# Minibinder variants against a DUF1439 domain-containing protein from Pseudomonadota

Target sequence: MHRRSLLNHLTAACALASLPGLAQAQAQPRWTVPLEQLQERVAQRFPLRYPVQGMLDLTVHTPQLAALPAANRLSAAMAVDAAGQALRRAHSGQLVVEFALRYEPSDRTVRAHQLRLARLQFPTLQPAVVELLNVYGPALAQQSLMEVVLHQVKPQELALLDGLGLQPGPLVVTERGVTVEMVPAAPVRSPG

Starting binder: SPTIKEIQDRAADAIFKALREVDEEIEREGASKELRAKREALEAAGIGMFALLHIANHNQNNA

This is the structural model for those sequences.
Amino acid sequence: MHRRSLLNHLTAACALASLPGLAQAQAQPRWTVPLEQLQERVAQRFPLRYPVQGMLDLTVHTPQLAALPAANRLSAAMAVDAAGQALRRAHSGQLVVEFALRYEPSDRTVRAHQLRLARLQFPTLQPAVVELLNVYGPALAQQSLMEVVLHQVKPQELALLDGLGLQPGPLVVTERGVTVEMVPAAPVRSPG
Amino acid sequence: SPTIKEIQDRAADAIFKALREVDEEIEREGASKELRAKREALEAAGIGMFALLHIANHNQNNA
Repeated sequence: MHRRSLLNHLTAACALASLPGLAQAQAQPRWTVPLEQLQERVAQRFPLRYPVQGMLDLTVHTPQLAALPAANRLSAAMAVDAAGQALRRAHSGQLVVEFALRYEPSDRTVRAHQLRLARLQFPTLQPAVVELLNVYGPALAQQSLMEVVLHQVKPQELALLDGLGLQPGPLVVTERGVTVEMVPAAPVRSPG
Repeated sequence: SPTIKEIQDRAADAIFKALREVDEEIEREGASKELRAKREALEAAGIGMFALLHIANHNQNNA
């Protein structure tokens, strides 16, 4: 059972060796999830390999994360390989995506949202074509307003926060990682 | 609300249709520098879009 005190430590879990601190120091305004830990978690899901309707085979390689604190965003730089009958040639390039973070209370997920294609670069393309891609690529990505679930918070992890009257508040990007403020849980509204 | 897979399929249909239309223009008018550049741009933009959508779909595999 004392080994299970680790469960008491981790709601956003893996983010948080500081959950024991949270439970004991509910007045503390925030703690930081190191960028290195986020990098390790993201890396576990890569590489991603996806055939697109039999016309193209796509591989997205492990991203390298960076913090953009002035914008309150993260960036992910990924190598991309693509080949298939829809393409005049195989492509190898780099994709950089920027995104903000948010917590969704209704399904208890941490999500990347406001995704923007910051850069799309293929070294095999001529310079004039590369310039056009840098102009038009980001605009096309902005038309696809989607969210990516990064982490599902388990109900038992949140039970500790619920018992303390707390929930995750704003997620703030710093140079070293992501800071999470714990805030009072919203009052439960009674049905009228 | 459409699923990520439905969005993926619509994006693929649109991109492949656009590539086919450029190829038809090339057949009618010849492979100008501008039409070649347009095709390369669509290929790269499509790859970027597919990468973003596949990342989103992968996360939904836990449903």

All structures and effects on binding described here are computed predictions, not laboratory measurements.

## The nonpolar face of helix 2

Is A44V/F50L worth making in the binder?

Prediction: Probably, yes; a large gain in binding is expected. V44 keeps alanine's contact with target F122 and adds L120. L50 still touches target V52 but trades L56 for Y50. The pair may fit this nonpolar surface better, though this variant alone cannot divide the credit. It becomes the incumbent, the design on which the next variant is built.

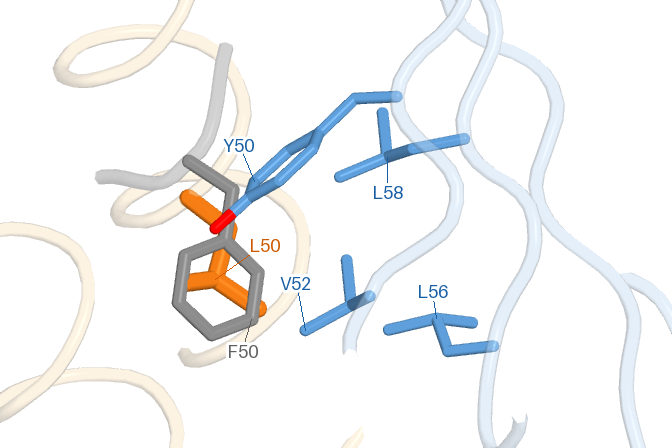
F50L beside target Y50, V52, L56 and L58, with the old side chain gray, the new one orange and target residues blue. Throughout, dashed lines are the polar contacts of just the one model drawn; only those that persist from model to model count as bonds in the text.

Is I55V favourable or unfavourable for binding?

Prediction: Favourable. Binder I55 rests against target V60 and M78, whereas valine meets F46, L48 and V60. Being one carbon smaller may let it settle more comfortably among these hydrophobic side chains. I55V is carried forward.

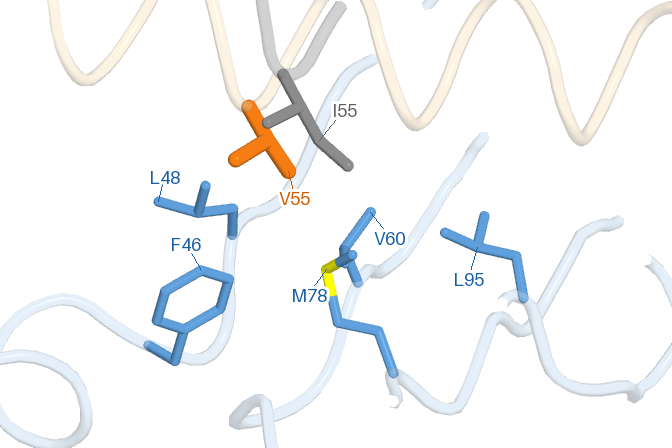
I55V among target F46, L48, V60, M78 and L95.

## Along helix 1

What does I7L do to binding?

Prediction: It leaves binding about the same. Both isomers only graze target M146, so moving the branch point seems to offer little. The incumbent stays.

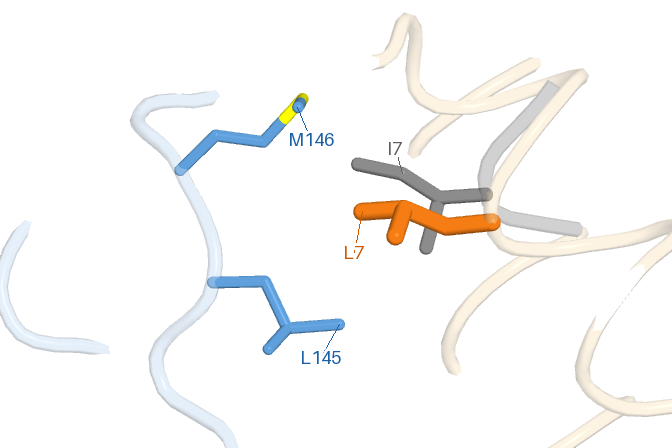
I7L near target L145 and M146.

Should I7R be considered a downgrade from the incumbent?

Prediction: No, an upgrade. Arginine lies against target M146, which isoleucine hardly reached, and binder Q60 gains a contact with target V149. The benefit may come from arginine's long aliphatic stem, since no salt bridge appears. I7R joins the incumbent.

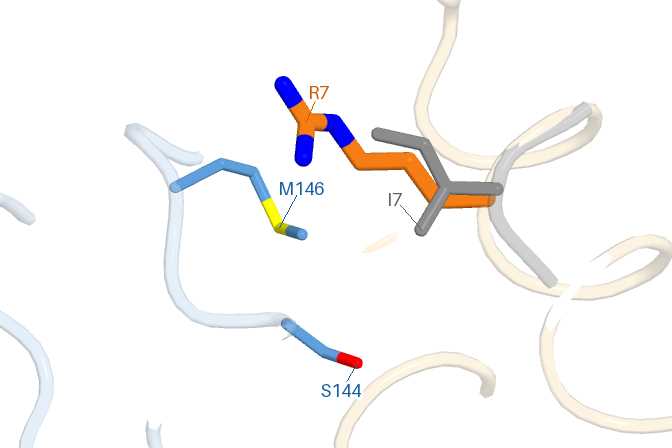
I7R near target S144 and M146.

How does R7V/F16V alter recognition of the target?

Prediction: Recognition worsens sharply. V7 loses the contact with target M146. Binder F16 spans target V52, Q53, M55, L56 and A86, while valine merely brushes Q53. Both replacements are probably too short, and neither is kept.

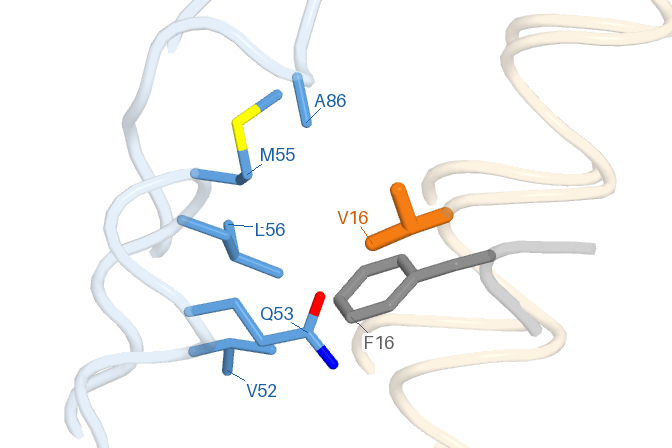
F16V beside target V52, Q53, M55, L56 and A86.

## Helix 2 and the surroundings of the target's R88 loop

Is A45I worth adding?

Prediction: Not for binding; no change is expected. Binder A45 sits at the fringe of target L120, L133 and L140. Isoleucine reaches L133, but binder I4 loses target M146, perhaps cancelling any benefit. A45 stays.

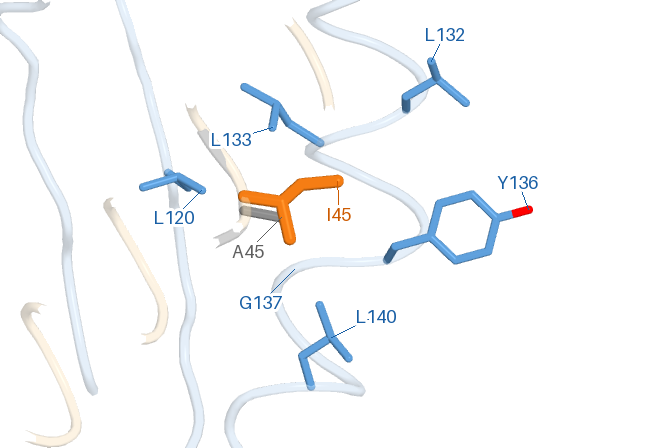
A45I among target L120, L132, L133, Y136 and L140.

Does E40R count as favourable or unfavourable?

Prediction: Strongly unfavourable. Binder E40 forms a salt bridge with target R89 and touches H91, L125 and V129. Arginine retains the last two contacts but places a positive charge beside R89, probably turning attraction into repulsion. E40 is retained.

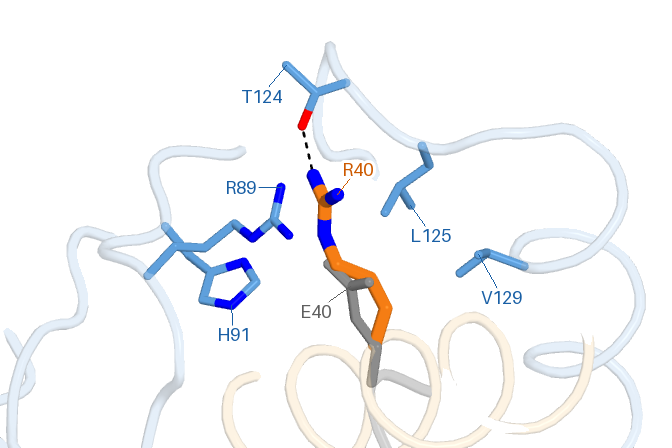
E40R beside target R89, H91, L125 and V129.

What effect does V44A have on binding?

Prediction: Binding is essentially unchanged. Alanine keeps target F122 and L133 while giving up H91, L120 and L125. Those extra contacts appear dispensable here, suggesting that F50L supplied most of the gain from A44V/F50L. The incumbent keeps V44.

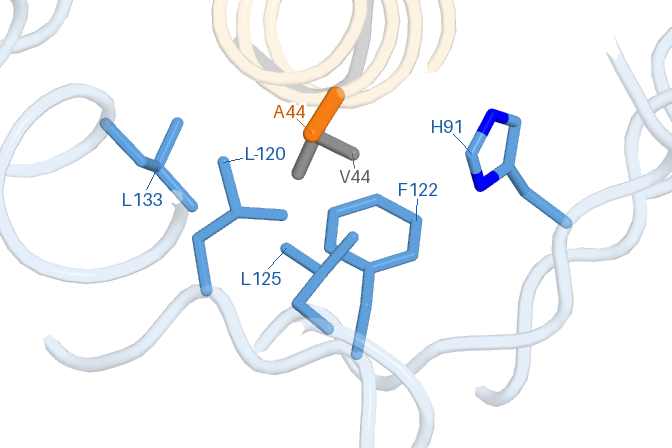
V44A among target H91, L120, F122, L125 and L133.

Would E43D be a downgrade from the incumbent?

Prediction: Yes, a large one. Binder E43 lies against target L87 and R88 and hydrogen-bonds to both H91 and the R88 backbone. Aspartate holds on to L87 and H91 but loses R88. With the charge unchanged, shorter reach is the likely cause. E43 stays.

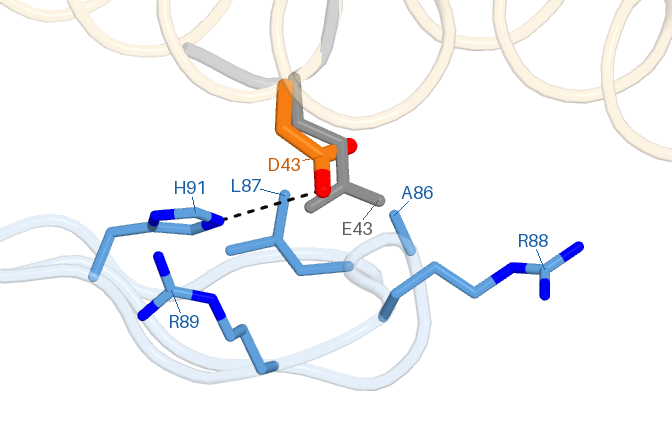
E43D beside target L87, R88, R89 and H91.

How does R7L/I47L change the way the binder recognises the target?

Prediction: Recognition becomes much worse. L7 gives up target M146 and only skims S144. L47 keeps target A82 and H91 but exchanges L58 and L87 for L56. Leucine at position 7 earlier only matched isoleucine, so losing arginine probably explains part of the drop; the cost of I47L alone is unknown. Neither is adopted.

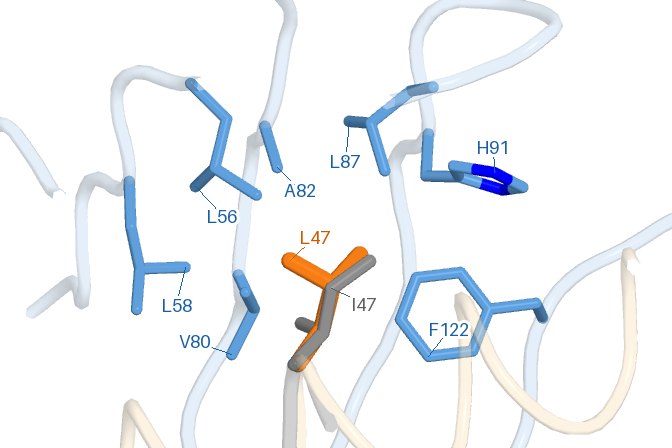
I47L among target L56, L58, A82, L87 and H91.

Is R39W a worthwhile substitution?

Prediction: Probably not; binding is expected to fall steeply. Despite the like charge of nearby target R88, binder R39 leans on it and hydrogen-bonds to the target's A86 backbone. Tryptophan keeps the R88 contact but loses that bond, and binder E43 no longer packs against R88. These losses may outweigh any relief from repulsion. R39 remains.

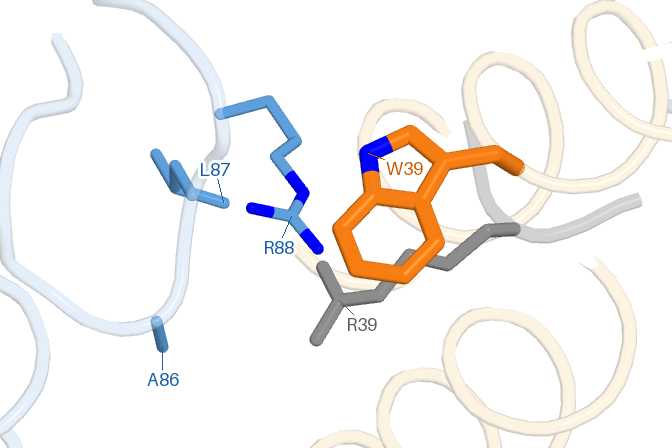
R39W beside target A86, L87 and R88.

## Across both helices and the binder's tail

Is D9M favourable or unfavourable?

Prediction: Neither; it looks neutral. Both side chains make only glancing contact with target Q53, so methionine probably finds little surface to bury against. The incumbent is unchanged.

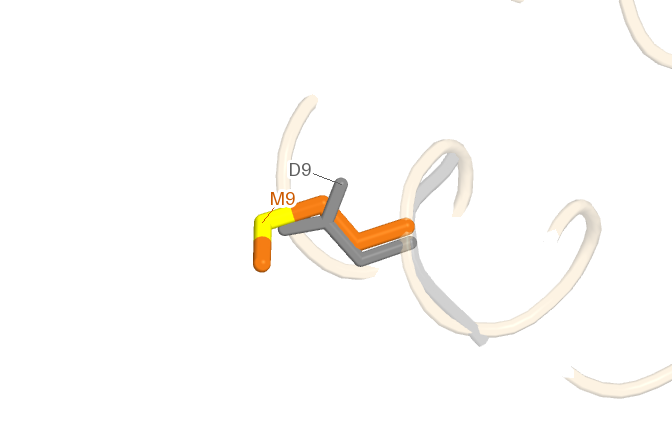
D9M, with no target residue close enough to be drawn.

What does I26V/L53I do to binding?

Prediction: It impairs binding. V26 loses a faint contact with target R88, and binder E43 also stops packing against that residue. I53 touches target M146, as leucine did. These small changes do not clearly explain the decline or assign it to either substitution. Both are set aside.

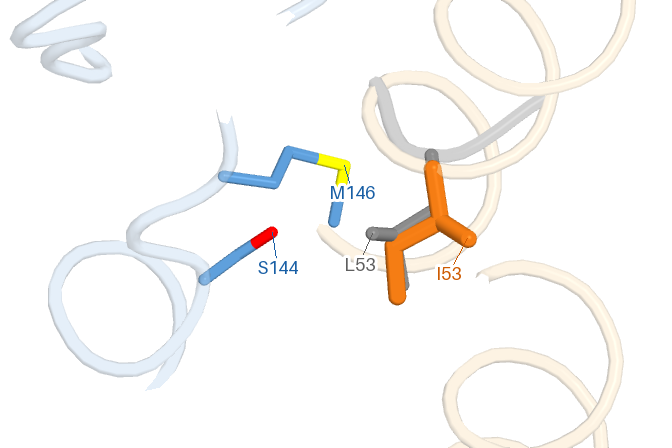
L53I near target S144 and M146.

Should R39T/E43W be regarded as a downgrade?

Prediction: Yes, a severe one. The binder cannot be placed reliably on the target, so its new contacts are unknown. The substitutions remove side chains that hydrogen-bond to target H91 and the backbone of A86 and R88, which plausibly costs the binder an anchor. The incumbent stands.

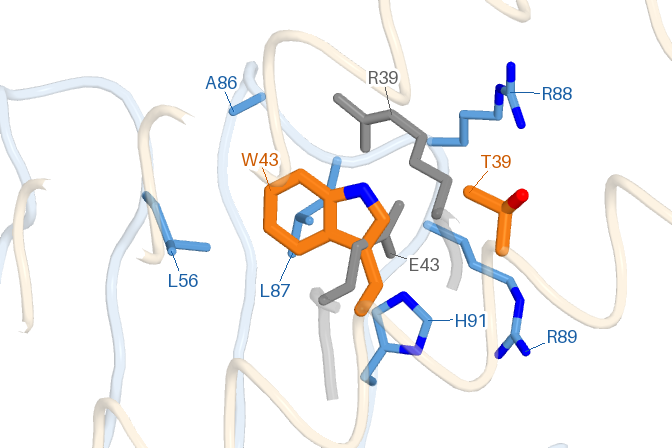
R39T/E43W with target A86, L87, R88, R89 and H91.

How does H54F affect recognition?

Prediction: Recognition is about the same. Both rings lie against target L48 and Y50. Phenylalanine replaces histidine's hydrogen bond to the target's R49 backbone with a packing contact on that residue, suggesting that either ring can serve. H54 stays.

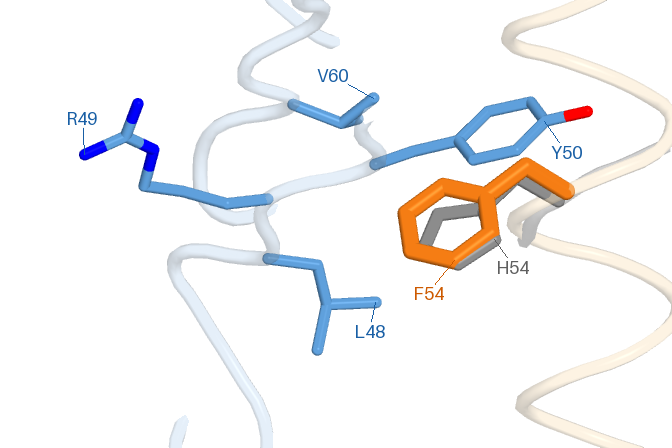
H54F beside target L48, R49, Y50 and V60.

Would I26E be worth making?

Prediction: Not for binding, which is expected to hold level. Glutamate forms a salt bridge with target R88, which isoleucine scarcely touched, while binder E43 loses its packing there. Binder D23 already pairs with R88, so another acid may add little. I26 is kept.

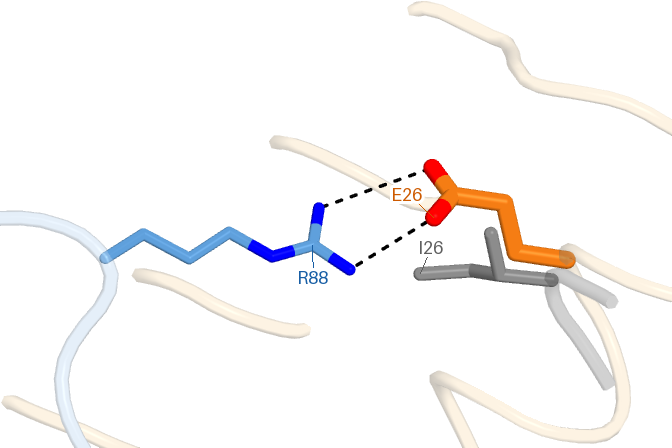
I26E near target R88.

Is A63F favourable or unfavourable for binding?

Prediction: Unfavourable. The binder's terminal alanine touches target V149 and H151. Phenylalanine meets L150 and H151 instead, and binder Q60 also loses target V149. The bulky ring may displace the tail. A63 stays.

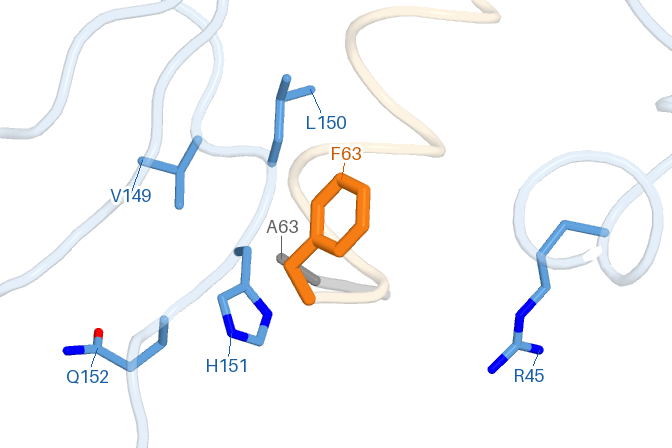
A63F beside target R45, V149, L150, H151 and Q152.

## The whole interface

The best design carries I7R/A44V/F50L/I55V and is predicted to bind far better than the start, with a confidently modelled interface.

Final binder: SPTIKERQDRAADAIFKALREVDEEIEREGASKELRAKREALEVAGIGMLALLHVANHNQNNA

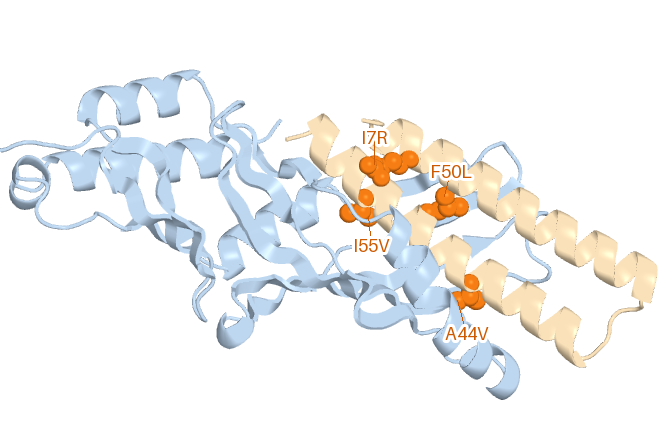
The final complex, with the target pale blue, the binder pale orange and the side chains of I7R/A44V/F50L/I55V as orange spheres.

The predictions favour a precise polar match to the target's A86–H91 stretch. Binder R39 bonds to its backbone, E40 pairs with target R89, and E43 needs glutamate's length as well as, presumably, its hydrogen-bonding tip.

On the nonpolar surface, they favour valine at binder position 55, probably leucine at 50, and a long arginine at 7 to reach target M146. Binder F16, I47 and L53 are best retained, though each was changed only as part of a pair. Binder positions 9, 26, 44, 45 and 54 tolerate the single substitutions tried, without predicted gain.

In the binder, the predictions argue against reversing the charge at 40, shortening 43, placing tryptophan at 39, trimming 7 and 16 together, or adding a bulky ring at 63.